# Tuning an antibody against a DUF86 domain-containing protein

The starting design is an antibody Fv that sits across a largely helical, acid-rich face of a DUF86 domain-containing protein from Victivallales. Every structure and binding outcome here is a model prediction, so experiments might tell a different story.

Target: MNPDINRLEHILKSISRVEETLTVSYDEFICNQDKKDIVFANFAMIGEAAARISDDLQKAHPDVSWKRSIAMRNVLVHNYMAVDYSIVWDTAMDDLPVLKKQIQKILEEISEK

Starting design: VH: QVQLQESGPGLVKPSETLSLTCTVSGFSVTDRTHHWVRQAPGKGLEWLGVIYTNGKAYYNTPFTSRLTISVDTSKNQFSLKLSSVTAADTAVYYCARLDERVFDHWGQGTLVTVSS VL: EIVLTQSPDFQSVTPKEKVTITCRASQSVIVFLHWYQQKPDQSPKLLIKHTDELVSGIPSRFSGSGSGTDFTLTINSLEAEDAATYYCQQTEELPYTFGQGTKLEIK

Predicted starting complex, target first:
């Protein structure tokens, strides 16, 4: 069993959870503590799963922003005393759709082998 | 439908402040980051800066002392002010929306001429 | 800051021919390289996003390829309406930057 498959699937599941949670306007998101908590947890999960992807897989897919994906939790850690959820929102809108497509493509390539 | 439209004076005197507004429709100005780009006559495109959803801005290095970008959420607008202008600031000014890290929508552009 | 260098600066092209425009980045932009078309007195129009993704409504004669530092815009079977200036742009890191432009004219 390839452990990278599990990690890639966890990344996709966490991205999907963030997308579901952010089907609202920014103004609704920023005022909703439950939605903020869900997105926080899933950003952390994306970063942790990305950090465990093997070096071989990362080198095989240089088109993926692995450093930025691993750093998803750093958006949260660098704001230890207060998370800036506007940064979380902007990251989700700009980076997650691209990452999602790239991870889906990798999983399709692995399953064809 | 997503639309962006620049407005402001087309003529500005040297040493004064160039001031432009971009009106956003079809989505909320707070739902994406917004950018300003300019193009001097016969020249290429130059990125000026961005306003983030939190109201903070980042400016391209040559403009850090003269450029201010701000947002007015009640009017669904964001704005550009460029102080101490010279003839070198004559350009078409565009506002643009970022989505998925690409400028998917641009305003029509407005020519600002700096002349006495 | 990441410098984007396009080649050629200018090209006069016969209709129906294949056109290739290159964009070289001074450091890796991964896939965050985009192509715009600009006609006189118009705003830029997005053609290709993320290196190779054709934007909805853009003719299939346009395509993009590359990765990292070397990118290509291809126009298969050039049409008269394709006379324009073409720009690459990177959004990997701030400040975002554009190539200097490539002007295509019809012979």
């Amino acid at each position: 069993m390839n452990p990278d498959i599990n990690r890639l699937e966890h990344i996709l599941k966490s991205i999907s959870r963030v997308e579901e949670t952010l089907t609202v306007s920014y103004d609704e998101f920023i005022c909703n503590q439950d939605k903020k908590d869900i997105v926080f947890a899933n950003f952390a999960m994306i970063g942790e799963a990305a950090a465990r992807i093997s070096d071989d897989l990362q080198k095989a897919h240089p088109d993926v922003s692995w450093k930025r994906s691993i750093a998803m939790r750093n958006v949260l850690v660098h704001n230890y005393m207060a998370v800036d959820y506007s940064i979380v929102w902007d990251t989700a809108m700009d980076d997650l759709p691209v990452l999602k497509k790239q991870i889906q493509k990798i999983l399709e390539e692995i399953s064809e082998k | 439908q997503v639309q962006l439209q620049e407005s402001g004076p087309g003529l500005v005197k040297p040493s004064e402040t160039l001031s432009l507004t971009c009106t956003v429709s079809g989505f909320s100005v707070t739902d994406r980051t917004h950018h300003w780009v300019r193009q001097a006559p016969g020249k290429g495109l130059e990125w000026l800066g961005v306003i983030y959803t939190n109201g903070k801005a980042y400016y391209n290095t040559p403009f850090t002392s003269r450029l201010t970008i701000s947002v007015d959420t009640s009017k669904n607008q964001f704005s550009l002010k460029l102080s101490s202008v010279t003839a070198a600031d004559t350009a078409v000014y565009y506002c643009a929306r970022l989505d998925e890290r690409v400028f998917d929508h641009w305003g029509q552009g407005t020519l600002v001429t700096v002349s006495s | 800051e990441i410098v984007l260098t396009q080649s050629p600066d200018f090209q006069s092209v016969t209709p129906k021919e294949k056109v290739t425009i290159t964009c070289r980045a001074s450091q890796s932009v991964i896939v965050f390289l985009h192509w715009y078309q600009q006609k006189p007195d118009q705003s830029p129009k997005l053609l290709i996003k993320h290196t190779d993704e054709l934007v909805s409504g853009i003719p299939s004669r346009f395509s993009g390829s590359g990765s990292g530092t070397d990118f290509t815009l291809t126009i298969n079977s050039l049409e008269a309406e394709d006379a324009a200036t073409y720009y690459c742009q990177q959004t990997e890191e701030l400040p975002y930057t554009f190539g200097q432009g490539t002007k295509l004219e019809i012979k």

Numbering runs sequentially along each chain, without an antibody scheme. Heavy-chain D31 hydrogen-bonds to the target's Y26 and W89, while heavy-chain T53 and N54 meet target D84, S86 and D90. In CDR-H3, heavy-chain E100 and R101 form salt bridges with target K101 and D95, respectively. Light-chain I30 and V31 rest on the target loop around D63, light-chain F32 and H50 cover target V98, and light-chain E53 and E92 pair with target K101 and R68.

1. For the heavy-chain D31L variant, we'd expect binding to be much weaker than the starting design's. In CDR-H1, the aspartate hydrogen-bonds to the backbone of target Y26, while its own backbone bonds to target W89. Leucine is similar in size but has no polar side-chain atoms, and with it the antibody cannot be placed reliably on the target. This suggests that the bond to Y26 is an anchor. The starting design remains the current lead.

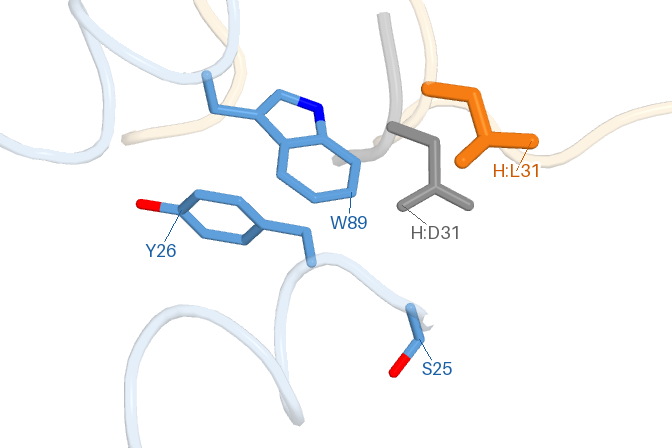
Heavy-chain D31L beside target S25, Y26 and W89, with the old side chain in gray, the new one in orange and target residues in blue. Each close-up shows one of several predicted models, with close polar atoms joined by dashes; the text goes by what most predictions agree on, which may be fewer bonds.

2. Heavy-chain T30S and Y52K vs. the current lead: stronger predicted binding. Before and after, position 30 in CDR-H1 only grazes target Y26, D27 and W89, and position 52 in CDR-H2 only grazes target D90. Elsewhere, heavy-chain E100 gains a backbone-to-backbone hydrogen bond with target M93, and light-chain E92 loses its backbone bond to target R68. Lysine may suit the acidic surroundings, but it forms no salt bridge, and neither mutation can be credited alone. Both are carried forward.

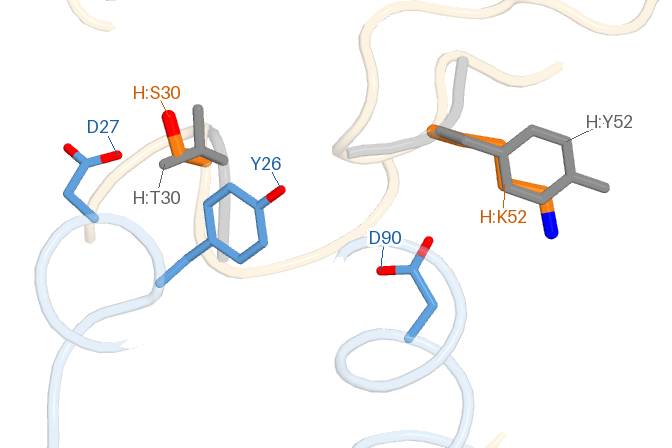
Heavy-chain T30S and Y52K with target Y26, D27 and D90.

3. The predicted binding outcome for heavy-chain K56S with light-chain I30K, compared with the current lead, is a gain. Heavy-chain position 56 in CDR-H2 makes no lasting target contact either way. In CDR-L1, the lysine lies against target D63 and S65 as the isoleucine did, and a positive charge near D63 could help. The backbone of heavy-chain R101 gains a bond to target D94, while heavy-chain N54 and E100 lose their bonds to target D84 and M93. The cause stays uncertain, and both mutations join the lead.

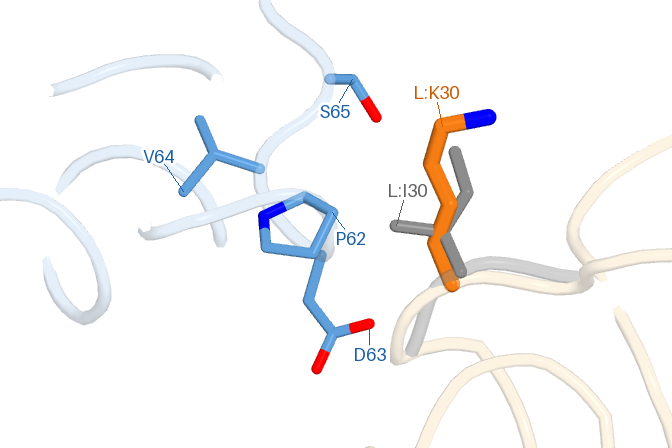
Light-chain I30K beside target P62, D63, V64 and S65.

4. With heavy-chain D31P, we'd expect far weaker binding than the current lead's. The model finds no dependable binding arrangement. Proline lacks both the carboxylate that reaches target Y26 and a backbone NH, and it constrains the loop, so it may disrupt the bond to target W89 as well. The aspartate stays.

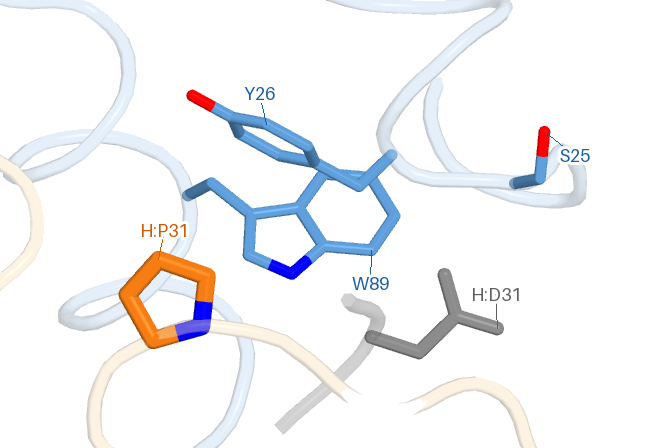
Heavy-chain D31P overlaid on the earlier design's pose, near target S25, Y26 and W89.

5. Heavy-chain S30G and E100W vs. the current lead: weaker modelled binding. The glutamate lies against target P97, pairs with target K101 and bonds to target D94 through its backbone. Tryptophan cannot keep that salt bridge. The antibody sits differently, with the tryptophan against target S65, R68, M72, T91 and D95 and its backbone bonded to D95. Glycine, meanwhile, gives up the serine's faint touch on target Y26 and D27. The new packing apparently fails to repay what is lost, and neither mutation is kept.

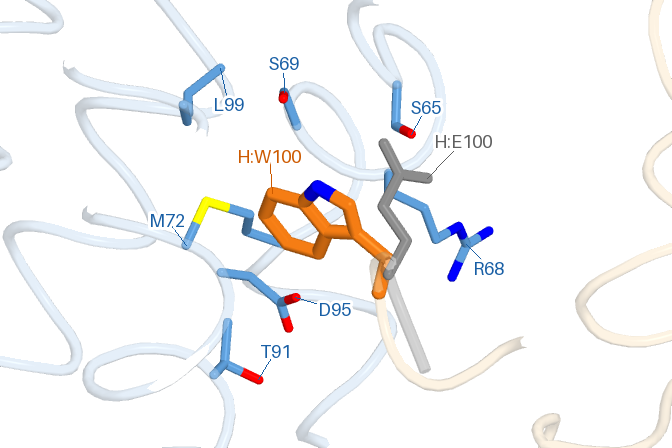
Heavy-chain E100W among target S65, R68, M72, T91 and D95, with the old binder overlaid on the new pose.

6. The computed binding outcome for heavy-chain R101A with light-chain V31N, relative to the current lead, is a large loss. The arginine forms a salt bridge with target D95 and leans on D94, though it also sits near the positive target R68. The valine touches target D63. With both replaced, no trustworthy complex emerges. Removing a positive side chain from an acidic patch is a plausible cause, but V31N may contribute. The lead is unchanged.

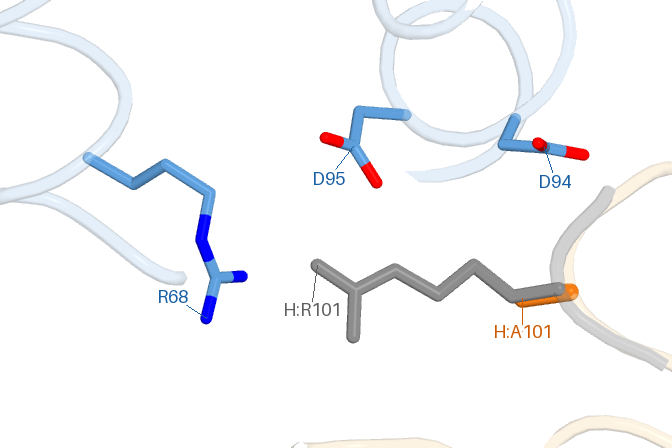
Heavy-chain R101A overlaid on the earlier design's pose, with target R68, D94 and D95.

7. For the heavy-chain S30L and N54H variant, we'd expect binding to fall well below the current lead's. In CDR-H2, the asparagine rests on target S86 and hydrogen-bonds to it. Histidine touches target Y26 and S86 and bonds to D90 instead, while its neighbor, heavy-chain T53, stops packing against D90. Leucine at position 30 finds no stable contact. The larger ring may unsettle a closely fitted loop, although the mutations cannot be separated. Both are dropped.

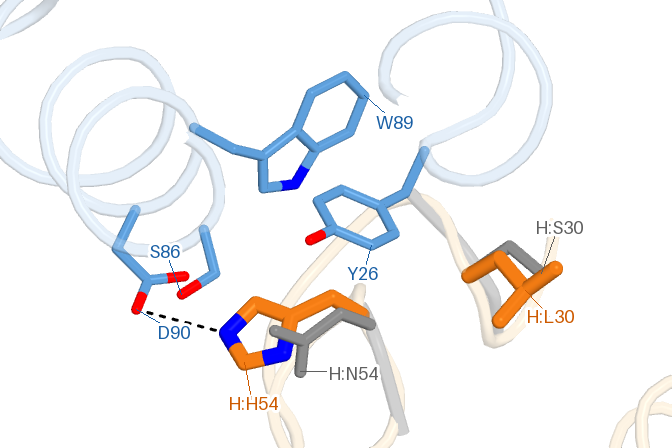
Heavy-chain N54H and S30L with target Y26, S86, W89 and D90, and the old binder overlaid on the new pose.

8. Heavy-chain D31E and light-chain F32G vs. the current lead: much weaker predicted binding. The antibody's placement becomes uncertain. Glutamate keeps the aspartate's charge, but its extra carbon may spoil the geometry of the bond to target Y26. Glycine removes the CDR-L1 ring that covers target V98. Either could be costly, and neither is retained.

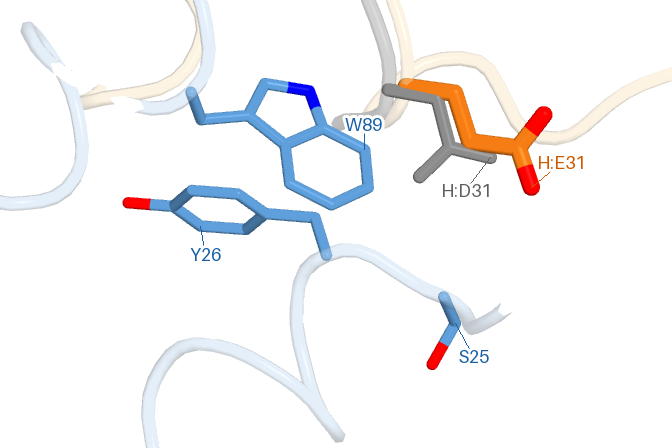
Heavy-chain D31E beside target S25, Y26 and W89.

9. The modelled binding outcome for heavy-chain D31M with light-chain K30I, set against the current lead, is a steep loss. Methionine keeps the backbone bond to target W89 and packs against that residue, but loses the bond to target Y26. The restored isoleucine still touches target D63 and S65, and heavy-chain R101 loses its backbone bond to target D94. Hydrophobic packing seems a poor substitute for the aspartate's hydrogen bond, though losing the lysine may also matter. The lead stands.

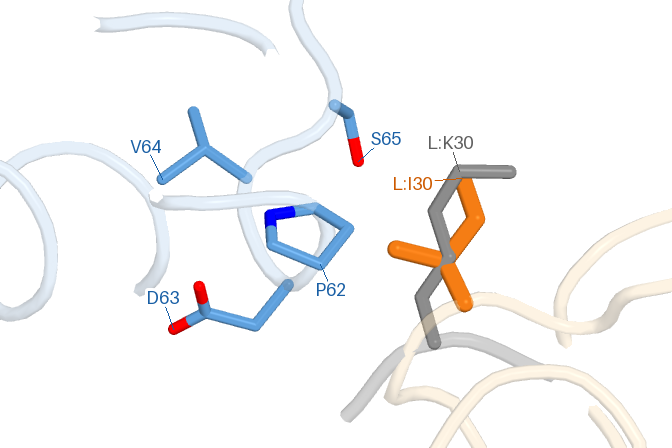
Light-chain K30I beside target P62, D63, V64 and S65.

10. With heavy-chain K52H and light-chain V31K, we'd expect much weaker binding than the current lead's. In the lead, heavy-chain K52 only brushes target D90, and light-chain V31 rests on target D63. The variant yields no reliable structure, and those modest contacts do not explain so large a drop. Adding a lysine near an aspartate is evidently no guarantee of a gain. Neither mutation advances.

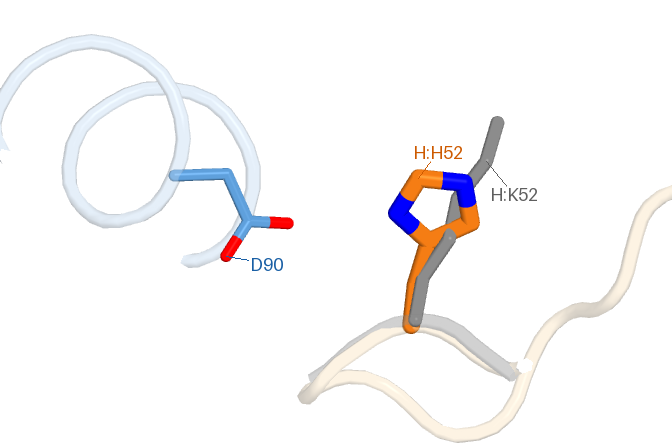
Heavy-chain K52H overlaid on the earlier design's pose, near target D90.

11. Heavy-chain D31Y and T53F vs. the current lead: far weaker computed binding. Tyrosine trades the hydrogen bonds to target Y26 and W89 for packing against V24 and S25. Phenylalanine touches target Y26 and W89 but gives up the threonine's packing and hydrogen bond with D90. Heavy-chain R32 also leaves target M93, and heavy-chain E100 loses its backbone bond to target D94, although heavy-chain D99 escapes that residue's like charge. This patch seems to prefer small polar groups to aromatic bulk. Both mutations are discarded.

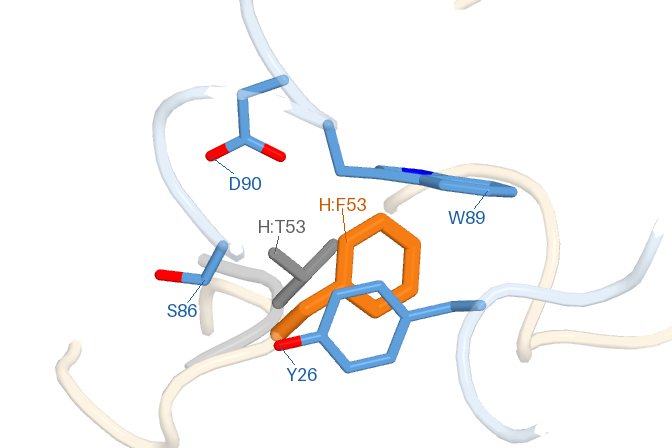
Heavy-chain T53F with target Y26, S86, W89 and D90.

12. The predicted binding outcome for heavy-chain T33R with light-chain F32I, compared with the current lead, is a large loss. Where the CDR-H1 threonine skims target D90, arginine presses against it and forms a salt bridge with D94. However, heavy-chain N54 loses its hold on target S86, and heavy-chain T53 swaps its packing on D90 for a backbone bond. Isoleucine hardly reaches target V98, which the phenylalanine covered. These losses probably outweigh the new salt bridge, and the lead stays as it is.

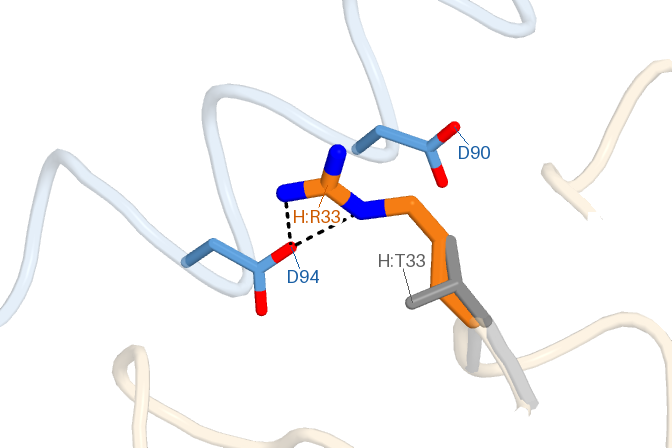
Heavy-chain T33R with target D90 and D94.

13. For the light-chain Y96F variant, we'd expect binding to be stronger than the current lead's. Neither ring at this CDR-L3 position makes sustained contact with the target, but heavy-chain E100 regains its backbone-to-backbone bond with target M93. This is the only mutation, so the gain belongs to it. The effect is presumably indirect, with the loss of the hydroxyl perhaps letting CDR-H3 settle differently. Y96F joins the lead.

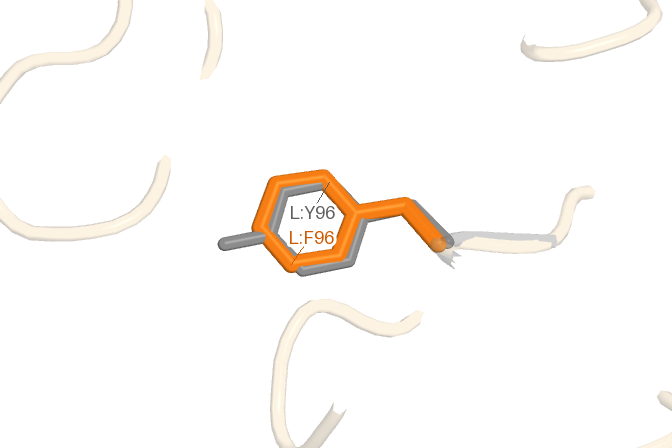
Light-chain Y96F, with no target residue close enough to be drawn.

14. Heavy-chain F103L and light-chain K30I vs. the current lead: weaker predicted binding. Position 103 in CDR-H3 has no persistent target contact as either residue. Isoleucine keeps the packing on target D63 and S65 and removes a positive charge near target R68, and heavy-chain D99 is no longer close to target D94. Less repulsion ought to help, so the contacts do not explain the loss. The phenylalanine may support its loop, or the lysine may favor the acidic surface. Both stay in the lead.

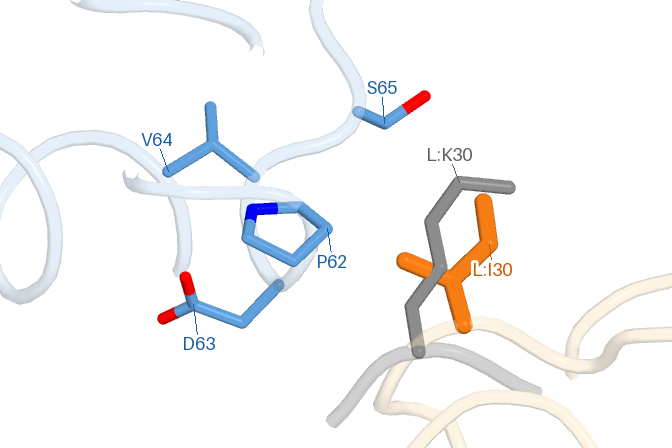
Light-chain K30I against the target loop of P62, D63, V64 and S65.

15. The computed binding outcome for heavy-chain N54I with light-chain K30H, relative to the current lead, is a large loss. The model cannot settle on a convincing complex. Isoleucine's side chain cannot replace the asparagine's hydrogen bond to target S86, and histidine would carry little of the lysine's charge beside target D63 and S65. Either change may be responsible, and neither is kept.

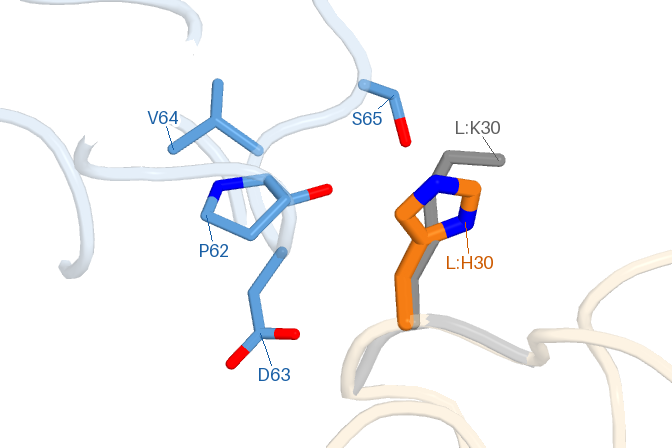
Light-chain K30H overlaid on the earlier design's pose, beside target P62, D63, V64 and S65.

The best design overall is variant 13, which carries heavy-chain T30S, Y52K and K56S with light-chain I30K and Y96F. Its interface is modelled with confidence, and it is predicted to bind far better than the starting design.

Final design: VH: QVQLQESGPGLVKPSETLSLTCTVSGFSVSDRTHHWVRQAPGKGLEWLGVIKTNGSAYYNTPFTSRLTISVDTSKNQFSLKLSSVTAADTAVYYCARLDERVFDHWGQGTLVTVSS VL: EIVLTQSPDFQSVTPKEKVTITCRASQSVKVFLHWYQQKPDQSPKLLIKHTDELVSGIPSRFSGSGSGTDFTLTINSLEAEDAATYYCQQTEELPFTFGQGTKLEIK

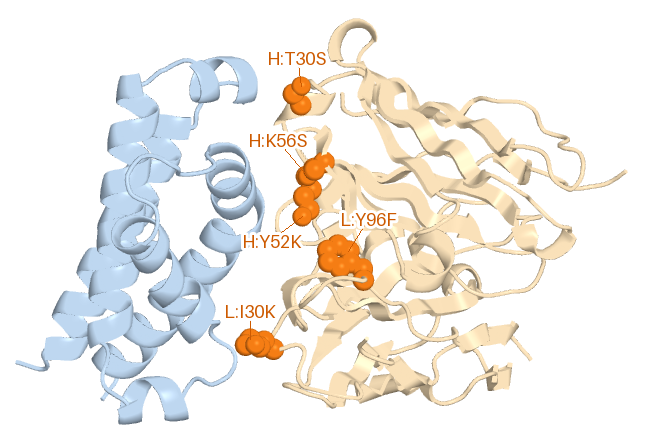
The whole final complex, with the target in pale blue, the binder in pale orange and the side chains that differ from the start as orange spheres.

Against this target, the predictions favor compact hydrogen-bonding side chains in the first two heavy-chain loops. The clearest case is heavy-chain D31 at target Y26 and W89: every variant replacing it fares far worse, including two that change nothing else. Heavy-chain T53 at target D90 and N54 at target S86 fit the same pattern. The favored designs also keep an acid at heavy-chain 100 for target K101, an arginine at heavy-chain 101 for target D94 and D95, and an aromatic ring at light-chain 32 over target V98. A lysine at light-chain 30 appears to suit the target's D63 loop. Apart from D31, these preferences rest on paired mutations and are less certain.

The predicted gains come from changes at the rim of the interface or behind it, such as phenylalanine at light-chain 96, that leave the central side chains in place. The predictions argue against trading short polar anchors for bulky or hydrophobic residues, removing the CDR-H3 salt bridges, shrinking the cover over target V98, or adding a contact at the expense of those around it.